The target was the C-terminal treble-clef zinc-finger domain of a bacterial elongation factor G-binding protein. Its binding site comprised a set of strands carrying aromatic, aliphatic and polar side chains, a proline-rich loop, and charged helical residues.

Target sequence: MEYEERELILELFPGTSPDLLPIGEILYYRDEEGRVVILEKGPPELKLVLEPLPGSPATPQVCEACHRHLSGQAAGFFRHTVGGDPRHLRYLVLCQDTARCASHAPPGRLREILLRGILS

Starting sequence of the 63-residue minibinder: EEEEFEVEAADGVVFRIVYFRSPYGHAFALVLNDDGIIEVFDDRDPDAVVRRLRRFIRRRRRR

The predicted pose of the binder on its target:
Amino acid sequence: MEYEERELILELFPGTSPDLLPIGEILYYRDEEGRVVILEKGPPELKLVLEPLPGSPATPQVCEACHRHLSGQAAGFFRHTVGGDPRHLRYLVLCQDTARCASHAPPGRLREILLRGILS
Amino acid sequence: EEEEFEVEAADGVVFRIVYFRSPYGHAFALVLNDDGIIEVFDDRDPDAVVRRLRRFIRRRRRR
Repeated sequence: MEYEERELILELFPGTSPDLLPIGEILYYRDEEGRVVILEKGPPELKLVLEPLPGSPATPQVCEACHRHLSGQAAGFFRHTVGGDPRHLRYLVLCQDTARCASHAPPGRLREILLRGILS
Repeated sequence: EEEEFEVEAADGVVFRIVYFRSPYGHAFALVLNDDGIIEVFDDRDPDAVVRRLRRFIRRRRRR
């Protein structure tokens, strides 16, 4: 399983960049403040927090995570910093319902978004 | 590909413009104030989004 493989790689090569590790367990949820969180369980633990923007698209959209076509009400605008730089922001259209979104997201897609957000 | 800048209207109100492209072919221009999004312009044609954004800005600066 990929979880055991990533642990072995880090035991042998502790400095391995996160983007070179096989995919770990991914969590995708809304926190208590309504932010979208993408988290890959560790070691290492990787986390991206996306701030919701009030409002939603007026027209149907495609979610960047699950690729499904959404009514505008089912979608929202979200933003995050890139590489921890508060002046470098990225904006995404995502499902408001993270649980349903996660069940349809292609393998590796949420991790791709996560890594693009934490690695510059 | 992604751009953010501020625009001051004739009445001194400042709003923020965010422009970005979806990987699925839509371009977006979001107009924000302190409370959130007040306008969304989206289209598959980026030039249409820019034209609508310019018209919006022009109307807010007319005075």

All structures and effects were computed predictions, and none was confirmed by experiment. Each mutant was made from, and compared with, the best binder design available at the time, termed the template.

In the first mutant, Arg16 was changed to Thr and Phe20 to Tyr, both in the binder's second strand. Neither original residue had assignable contacts, because the starting design could not be placed reliably on the target. With these replacements applied, predicted binding was maintained, and the template was kept. Tyr20 lay against target Tyr91, whereas Thr16 found no consistent partner. The aromatic contact apparently offered little advantage in this setting.

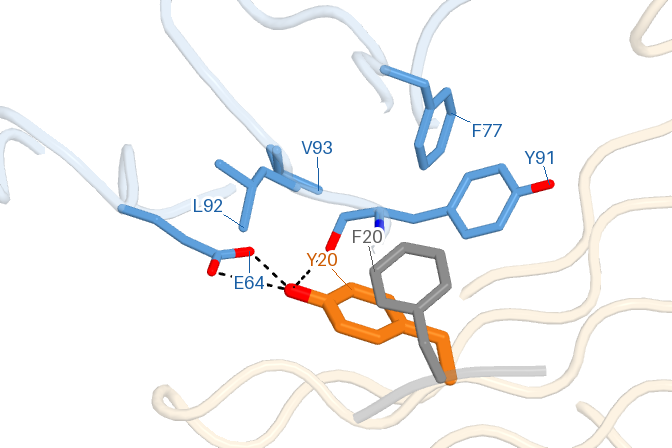
Binder Phe20 to Tyr, with the old side chain in gray, the new one in orange, and target residues including Phe77, Tyr91 and Val93 in blue. Dashes in these pictures mark polar contacts in a single prediction; some don't hold up in repeat predictions, and the text doesn't count them.

Tyr24 to Glu, in a binder loop, was combined with Leu30 to Pro and Leu32 to Ile in the third strand. The original contacts were again unknown. This mutant probably bound the target worse and was set aside. It had no dependable placement to explain the decline, although proline lacks a backbone amide hydrogen and may have disrupted strand pairing.

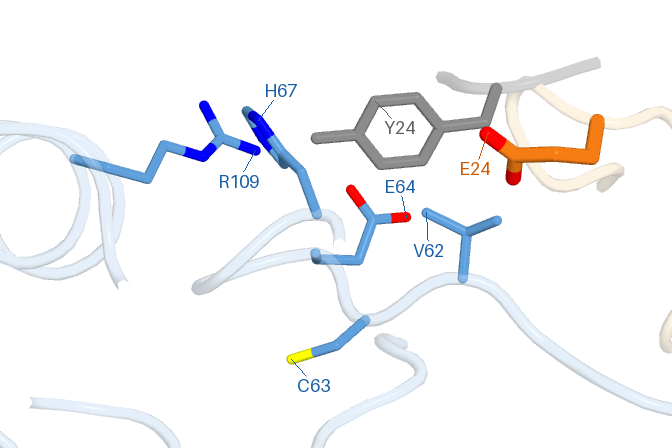
Binder Tyr24 to Glu, with target Glu64, His67 and Arg109.

Glu4 to Met removed a charge from the binder's first strand, at a position with no established partner. Set against the template, the mutant was predicted to be an equivalent binder and was not retained. Its position on the target remained uncertain, so no interaction could be assigned to the methionine.

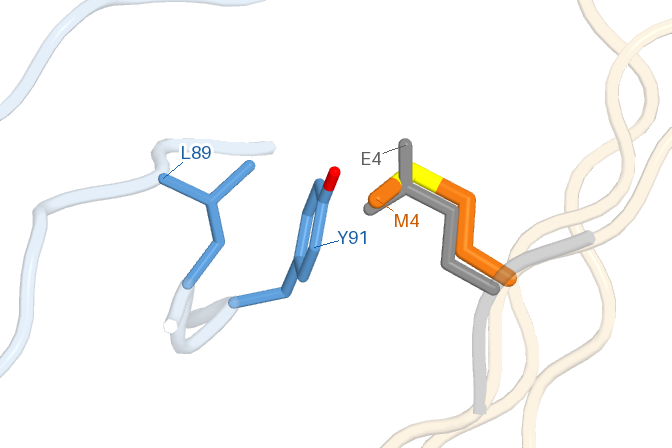
Binder Glu4 to Met, with target Leu89 and Tyr91.

Binder Leu30, whose contacts were still undefined, was next changed to Phe alone. Owing to this replacement, the modelled complex weakened, and leucine was kept. No reliable binding geometry emerged. The larger, more rigid ring may have fitted this strand position poorly.

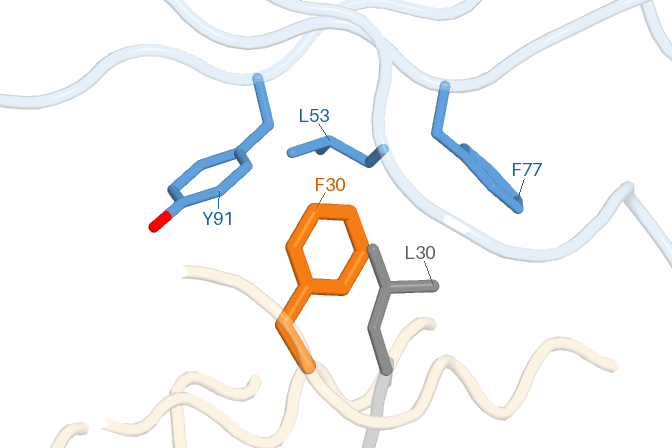
Binder Leu30 to Phe, with target Leu53, Phe77 and Tyr91.

Phe28 to Ser and Leu30 to Ser placed small polar groups on one face of the binder's third strand, where the original partners were unresolved. With both applied, binding was predicted to be reduced, and the template stood. The mutant could not be positioned with confidence, but loss of hydrophobic surface was a plausible cause.

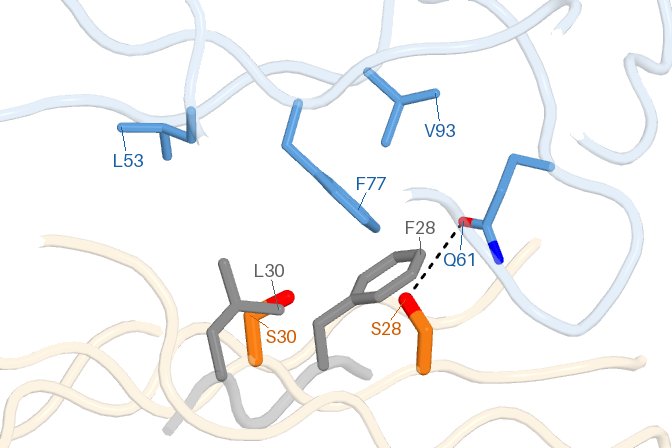
Binder Phe28 to Ser and Leu30 to Ser, with target Leu53, Gln61, Phe77 and Val93.

Ile37 to Met altered a binder loop residue that likewise had no defined contacts. The mutant was predicted to bind the target better and became the template. The binder now adopted a defined position, with Met37 resting against target Pro54. The flexible, unbranched side chain may have helped this sequence settle against the nonpolar proline ring.

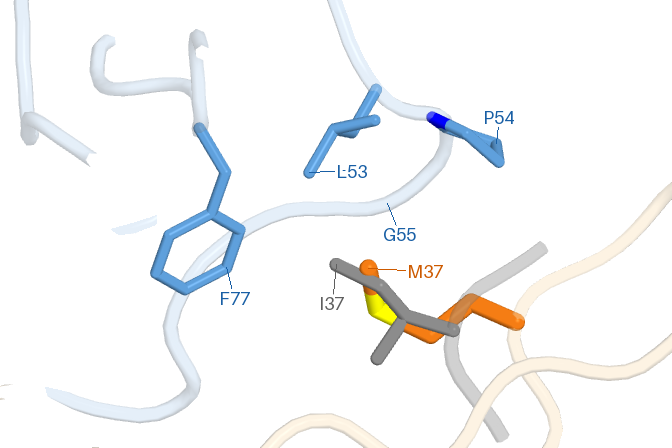
Binder Ile37 to Met, with target Leu53, Pro54, Gly55 and Phe77.

Glu2 to Tyr was paired with His26 to Tyr. Near the binder's N terminus, Glu2 had touched target Arg90 and hydrogen-bonded to the backbone of target Tyr91, while His26 in the third strand had contacted target Gln61. Relative to the template, the mutant was a far weaker predicted binder and was discarded. It no longer had a reliable placement. Bulkier rings may have disturbed these polar surroundings, but the effects of the two replacements could not be separated.

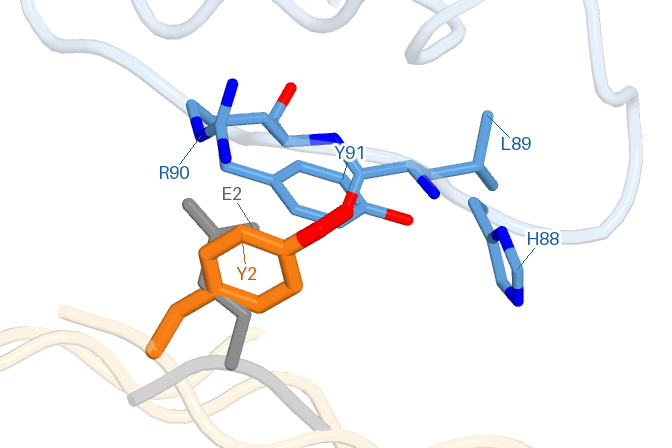
Binder Glu2 to Tyr, with target His88, Leu89, Arg90 and Tyr91.

Another mutant carried Gly36 to Tyr and Asp42 to Gln. Binder loop residue Gly36 had grazed target Pro54. Asp42, in the fourth strand, had packed against target Ala58 and hydrogen-bonded to the backbones of target Ala58 and Thr59 and to the Thr59 side chain. Owing to these replacements, the computed complex weakened, and neither was kept. Tyr36 still only grazed Pro54, and Gln42 bonded to target Gln61 instead. Elsewhere, binder Met37 exchanged target Pro54 for Phe77, binder His26 lost target Gln61, and binder Tyr24 gained a hydrogen bond to the backbone of target Cys63. These shifts suggested a rearrangement that did not compensate for the short aspartate's hold on the target loop.

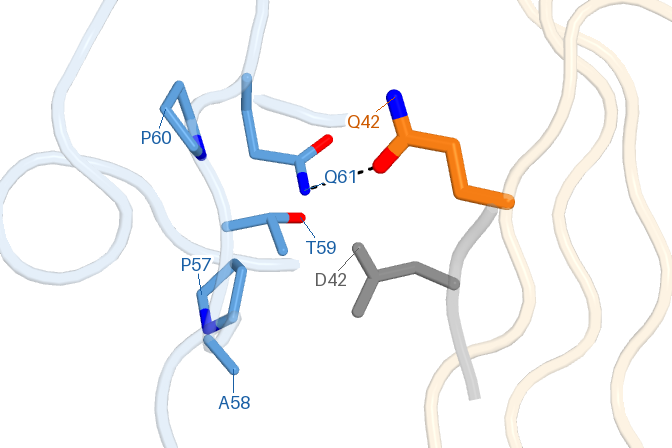
Binder Asp42 to Gln, with target Ala58, Thr59 and Gln61.

Glu4 to Leu was then combined with Asp42 to Tyr. In the template, binder Glu4 hydrogen-bonded to target Tyr91, and Asp42 engaged target Ala58 and Thr59. With these replacements applied, predicted binding was greatly reduced, and the template was unchanged. The mutant had no trustworthy position on the target. A leucine side chain cannot form hydrogen bonds, and tyrosine was probably too large to reproduce those of aspartate, so either could have contributed.

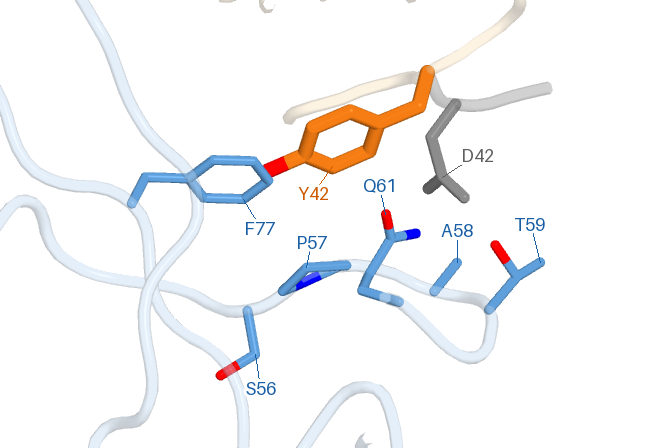
Binder Asp42 to Tyr, overlaid on the template's pose, with target Pro57, Ala58, Thr59 and Gln61.

Val18 to Ile, Phe28 to Tyr and Arg63 to Gln were introduced together. In the binder's strands, Val18 had contacted target Tyr91, and Phe28 had lain against target Gln61, Phe77 and Val93. The terminal Arg63 had no persistent partner. This mutant was expected to bind worse and was dropped. Its contacts could not be resolved. A hydroxyl at position 28 may have been poorly tolerated on a largely nonpolar patch, although that replacement was not isolated.

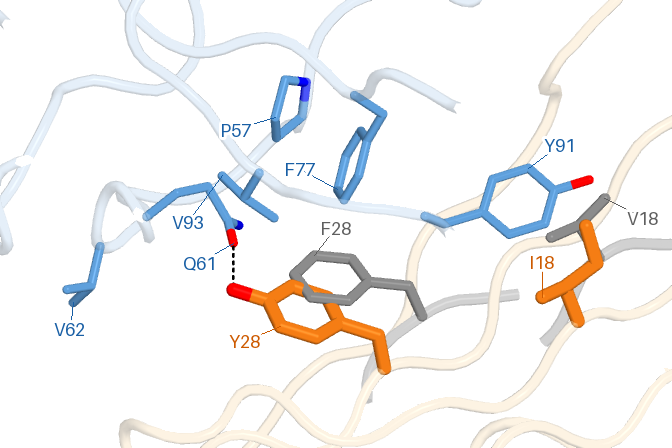
Binder Phe28 to Tyr and Val18 to Ile, with target Gln61, Phe77, Tyr91 and Val93.

Glu2 to Pro replaced the binder residue that touched target Arg90 and the backbone of target Tyr91. Set against the template, the mutant was a stronger predicted binder and was carried forward. Pro2 packed against Tyr91, as binder Glu4 now also did, and binder Asp42 gained packing against target Thr59. Proline probably offered a compact surface to the aromatic ring while restraining the end of the chain.

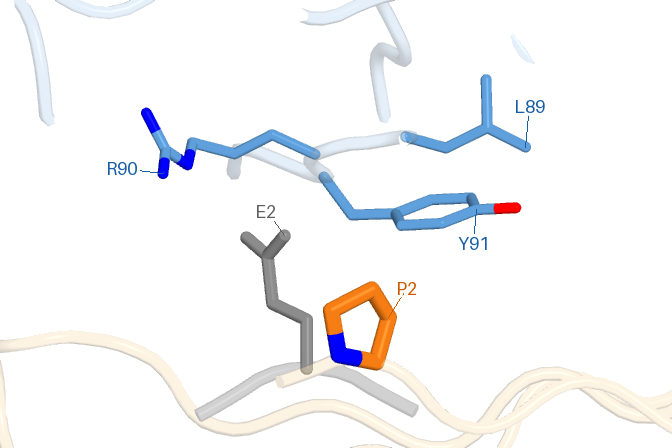
Binder Glu2 to Pro, with target Leu89, Arg90 and Tyr91.

The next mutant combined Val18 to Ile, Ser22 to Asn and the reversion Met37 to Ile. In the binder's second strand, Val18 had touched target Tyr91 and Ser22 had lacked a stable contact. Met37 had rested on target Pro54, Gly55 and Phe77. Owing to these replacements, the modelled complex strengthened, and all three entered the template.

Ile18 kept the Tyr91 contact, and Asn22 lightly brushed target Glu64. Ile37 packed against target Leu53 and Phe77, and its backbone hydrogen-bonded to that of Pro54. Binder Tyr24 traded packing on target Val62 and Glu64 for a hydrogen bond to target Arg109, binder Val40 reached target Pro57, and binder Glu4 lost its packing on Tyr91. No single replacement could be credited. Because methionine had earlier outperformed isoleucine at position 37, either that preference depended on the surrounding sequence or the other replacements outweighed it.

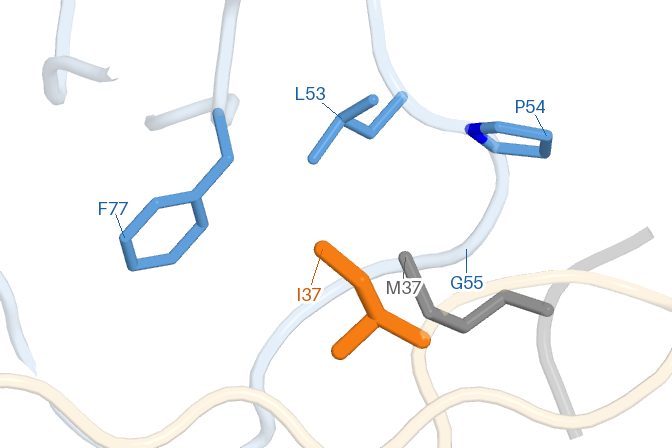
Binder Met37 to Ile, with target Leu53, Pro54, Gly55 and Phe77.

Binder Pro2, which lay against target Tyr91, was changed to Phe. With this replacement applied, binding was predicted to be reduced, so proline stayed. Phe2 touched both Leu89 and Tyr91 of the target, but the hydrogen bond from binder Glu4 to Tyr91 disappeared. The broader packing apparently did not offset the loss of that bond or of proline's rigidity.

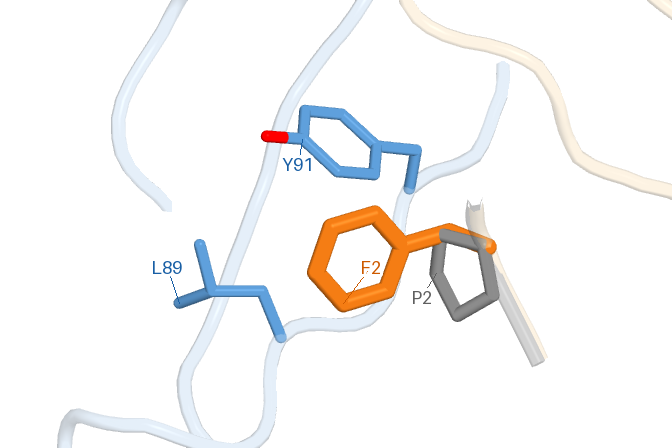
Binder Pro2 to Phe, with target Leu89 and Tyr91.

Asp35 to His altered a binder loop residue in marginal contact with target Pro54 and Gly55. The mutant was predicted to bind about equally well and was not adopted. His35 made the same glancing contacts, suggesting that this position was too peripheral for the change to matter.

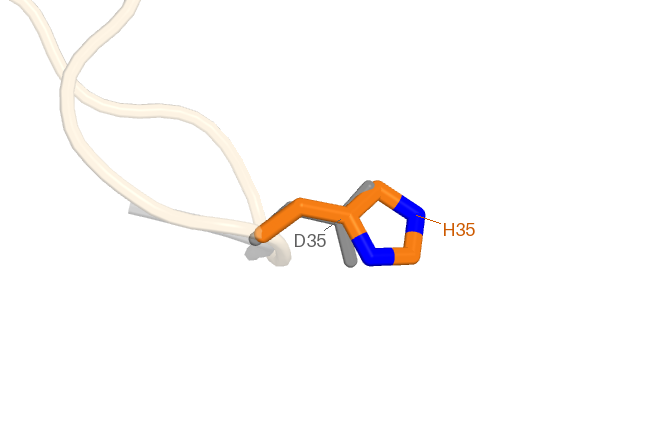
Binder Asp35 to His, with no target residue near enough to be drawn.

Arg16 to Asp reversed the charge of a binder strand residue that sat near the similarly positive target Arg79. Compared with the template, the mutant was computed to be an equivalent binder, and arginine remained. Asp16 formed no lasting contact with the target. The like-charge pairing had probably cost little, and its removal brought no salt bridge in return.

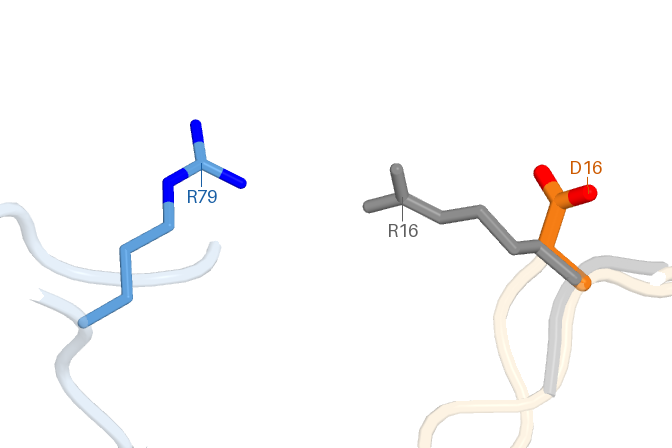
Binder Arg16 to Asp, with target Arg79.

Phe20 to Tyr was combined with Pro23 to Glu. Binder Phe20 had packed against target Phe77 and Tyr91, and loop residue Pro23 against target Glu64. Owing to these replacements, the predicted complex strengthened, and both were retained. Tyr20 kept only the Tyr91 contact, and binder Asn22 now packed against Glu64. Glu23 formed salt bridges with target Arg109 and Arg116 and lay against the latter, which apparently outweighed its proximity to the acidic target residues Glu64 and Glu112. Glu23 was the likelier source of the gain, given the neutral result of the earlier mutant containing Tyr20, but neither replacement was tested alone.

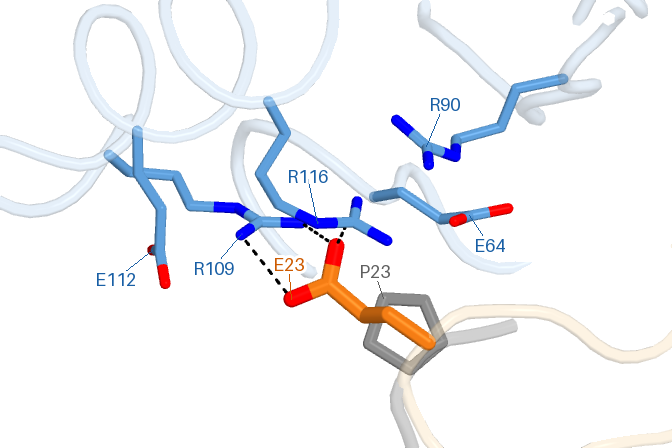
Binder Pro23 to Glu, with target Glu64, Arg109, Glu112 and Arg116.

This mutant was the best design overall, with a confidently modelled interface and far better predicted binding than the starting design. It carried Glu2 to Pro, Val18 to Ile, Phe20 to Tyr, Ser22 to Asn and Pro23 to Glu, while position 37 had returned to isoleucine.

Final sequence: EPEEFEVEAADGVVFRIIYYRNEYGHAFALVLNDDGIIEVFDDRDPDAVVRRLRRFIRRRRRR

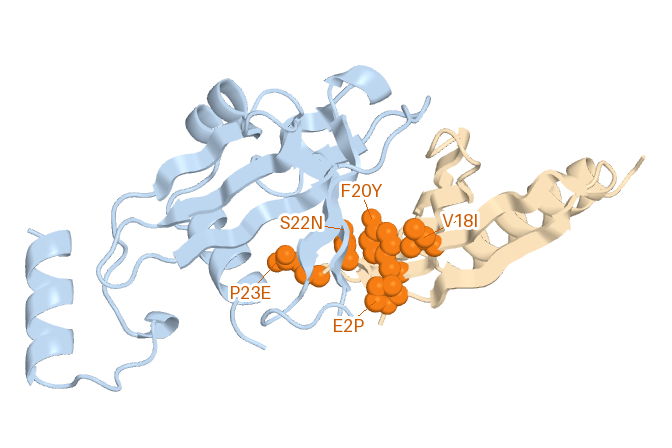
The final complex, with the target in pale blue, the binder in pale orange, and side chains that differ from the start as orange spheres.

Taken together, the predictions favored a binder that covered target Phe77 and Tyr91 with largely hydrophobic side chains. Binder Pro2, Ile18 and Tyr20 gathered around Tyr91, and compact proline was preferred at position 2 over both glutamate and phenylalanine. Binder Phe28, Leu30, Ile37 and Val40 supplied aromatic and aliphatic packing around Phe77, extending to target Val93, Leu53 and Pro57. Beyond this core, the favored design placed an acidic residue at binder position 23 against target Arg109 and Arg116, with hydrogen bonds from binder Tyr24 to target His67 and Arg109 and from binder Glu1 to target His88.

The predictions disfavored phenylalanine at binder positions 2 and 30. Evidence from combined replacements, which was less certain, also argued against serine or tyrosine at position 28 and serine or proline at position 30. It similarly supported keeping Tyr24, His26 and the short Asp42, although the latter two were not among the final contacts. The charge changes tested at binder positions 16 and 35 offered no predicted benefit.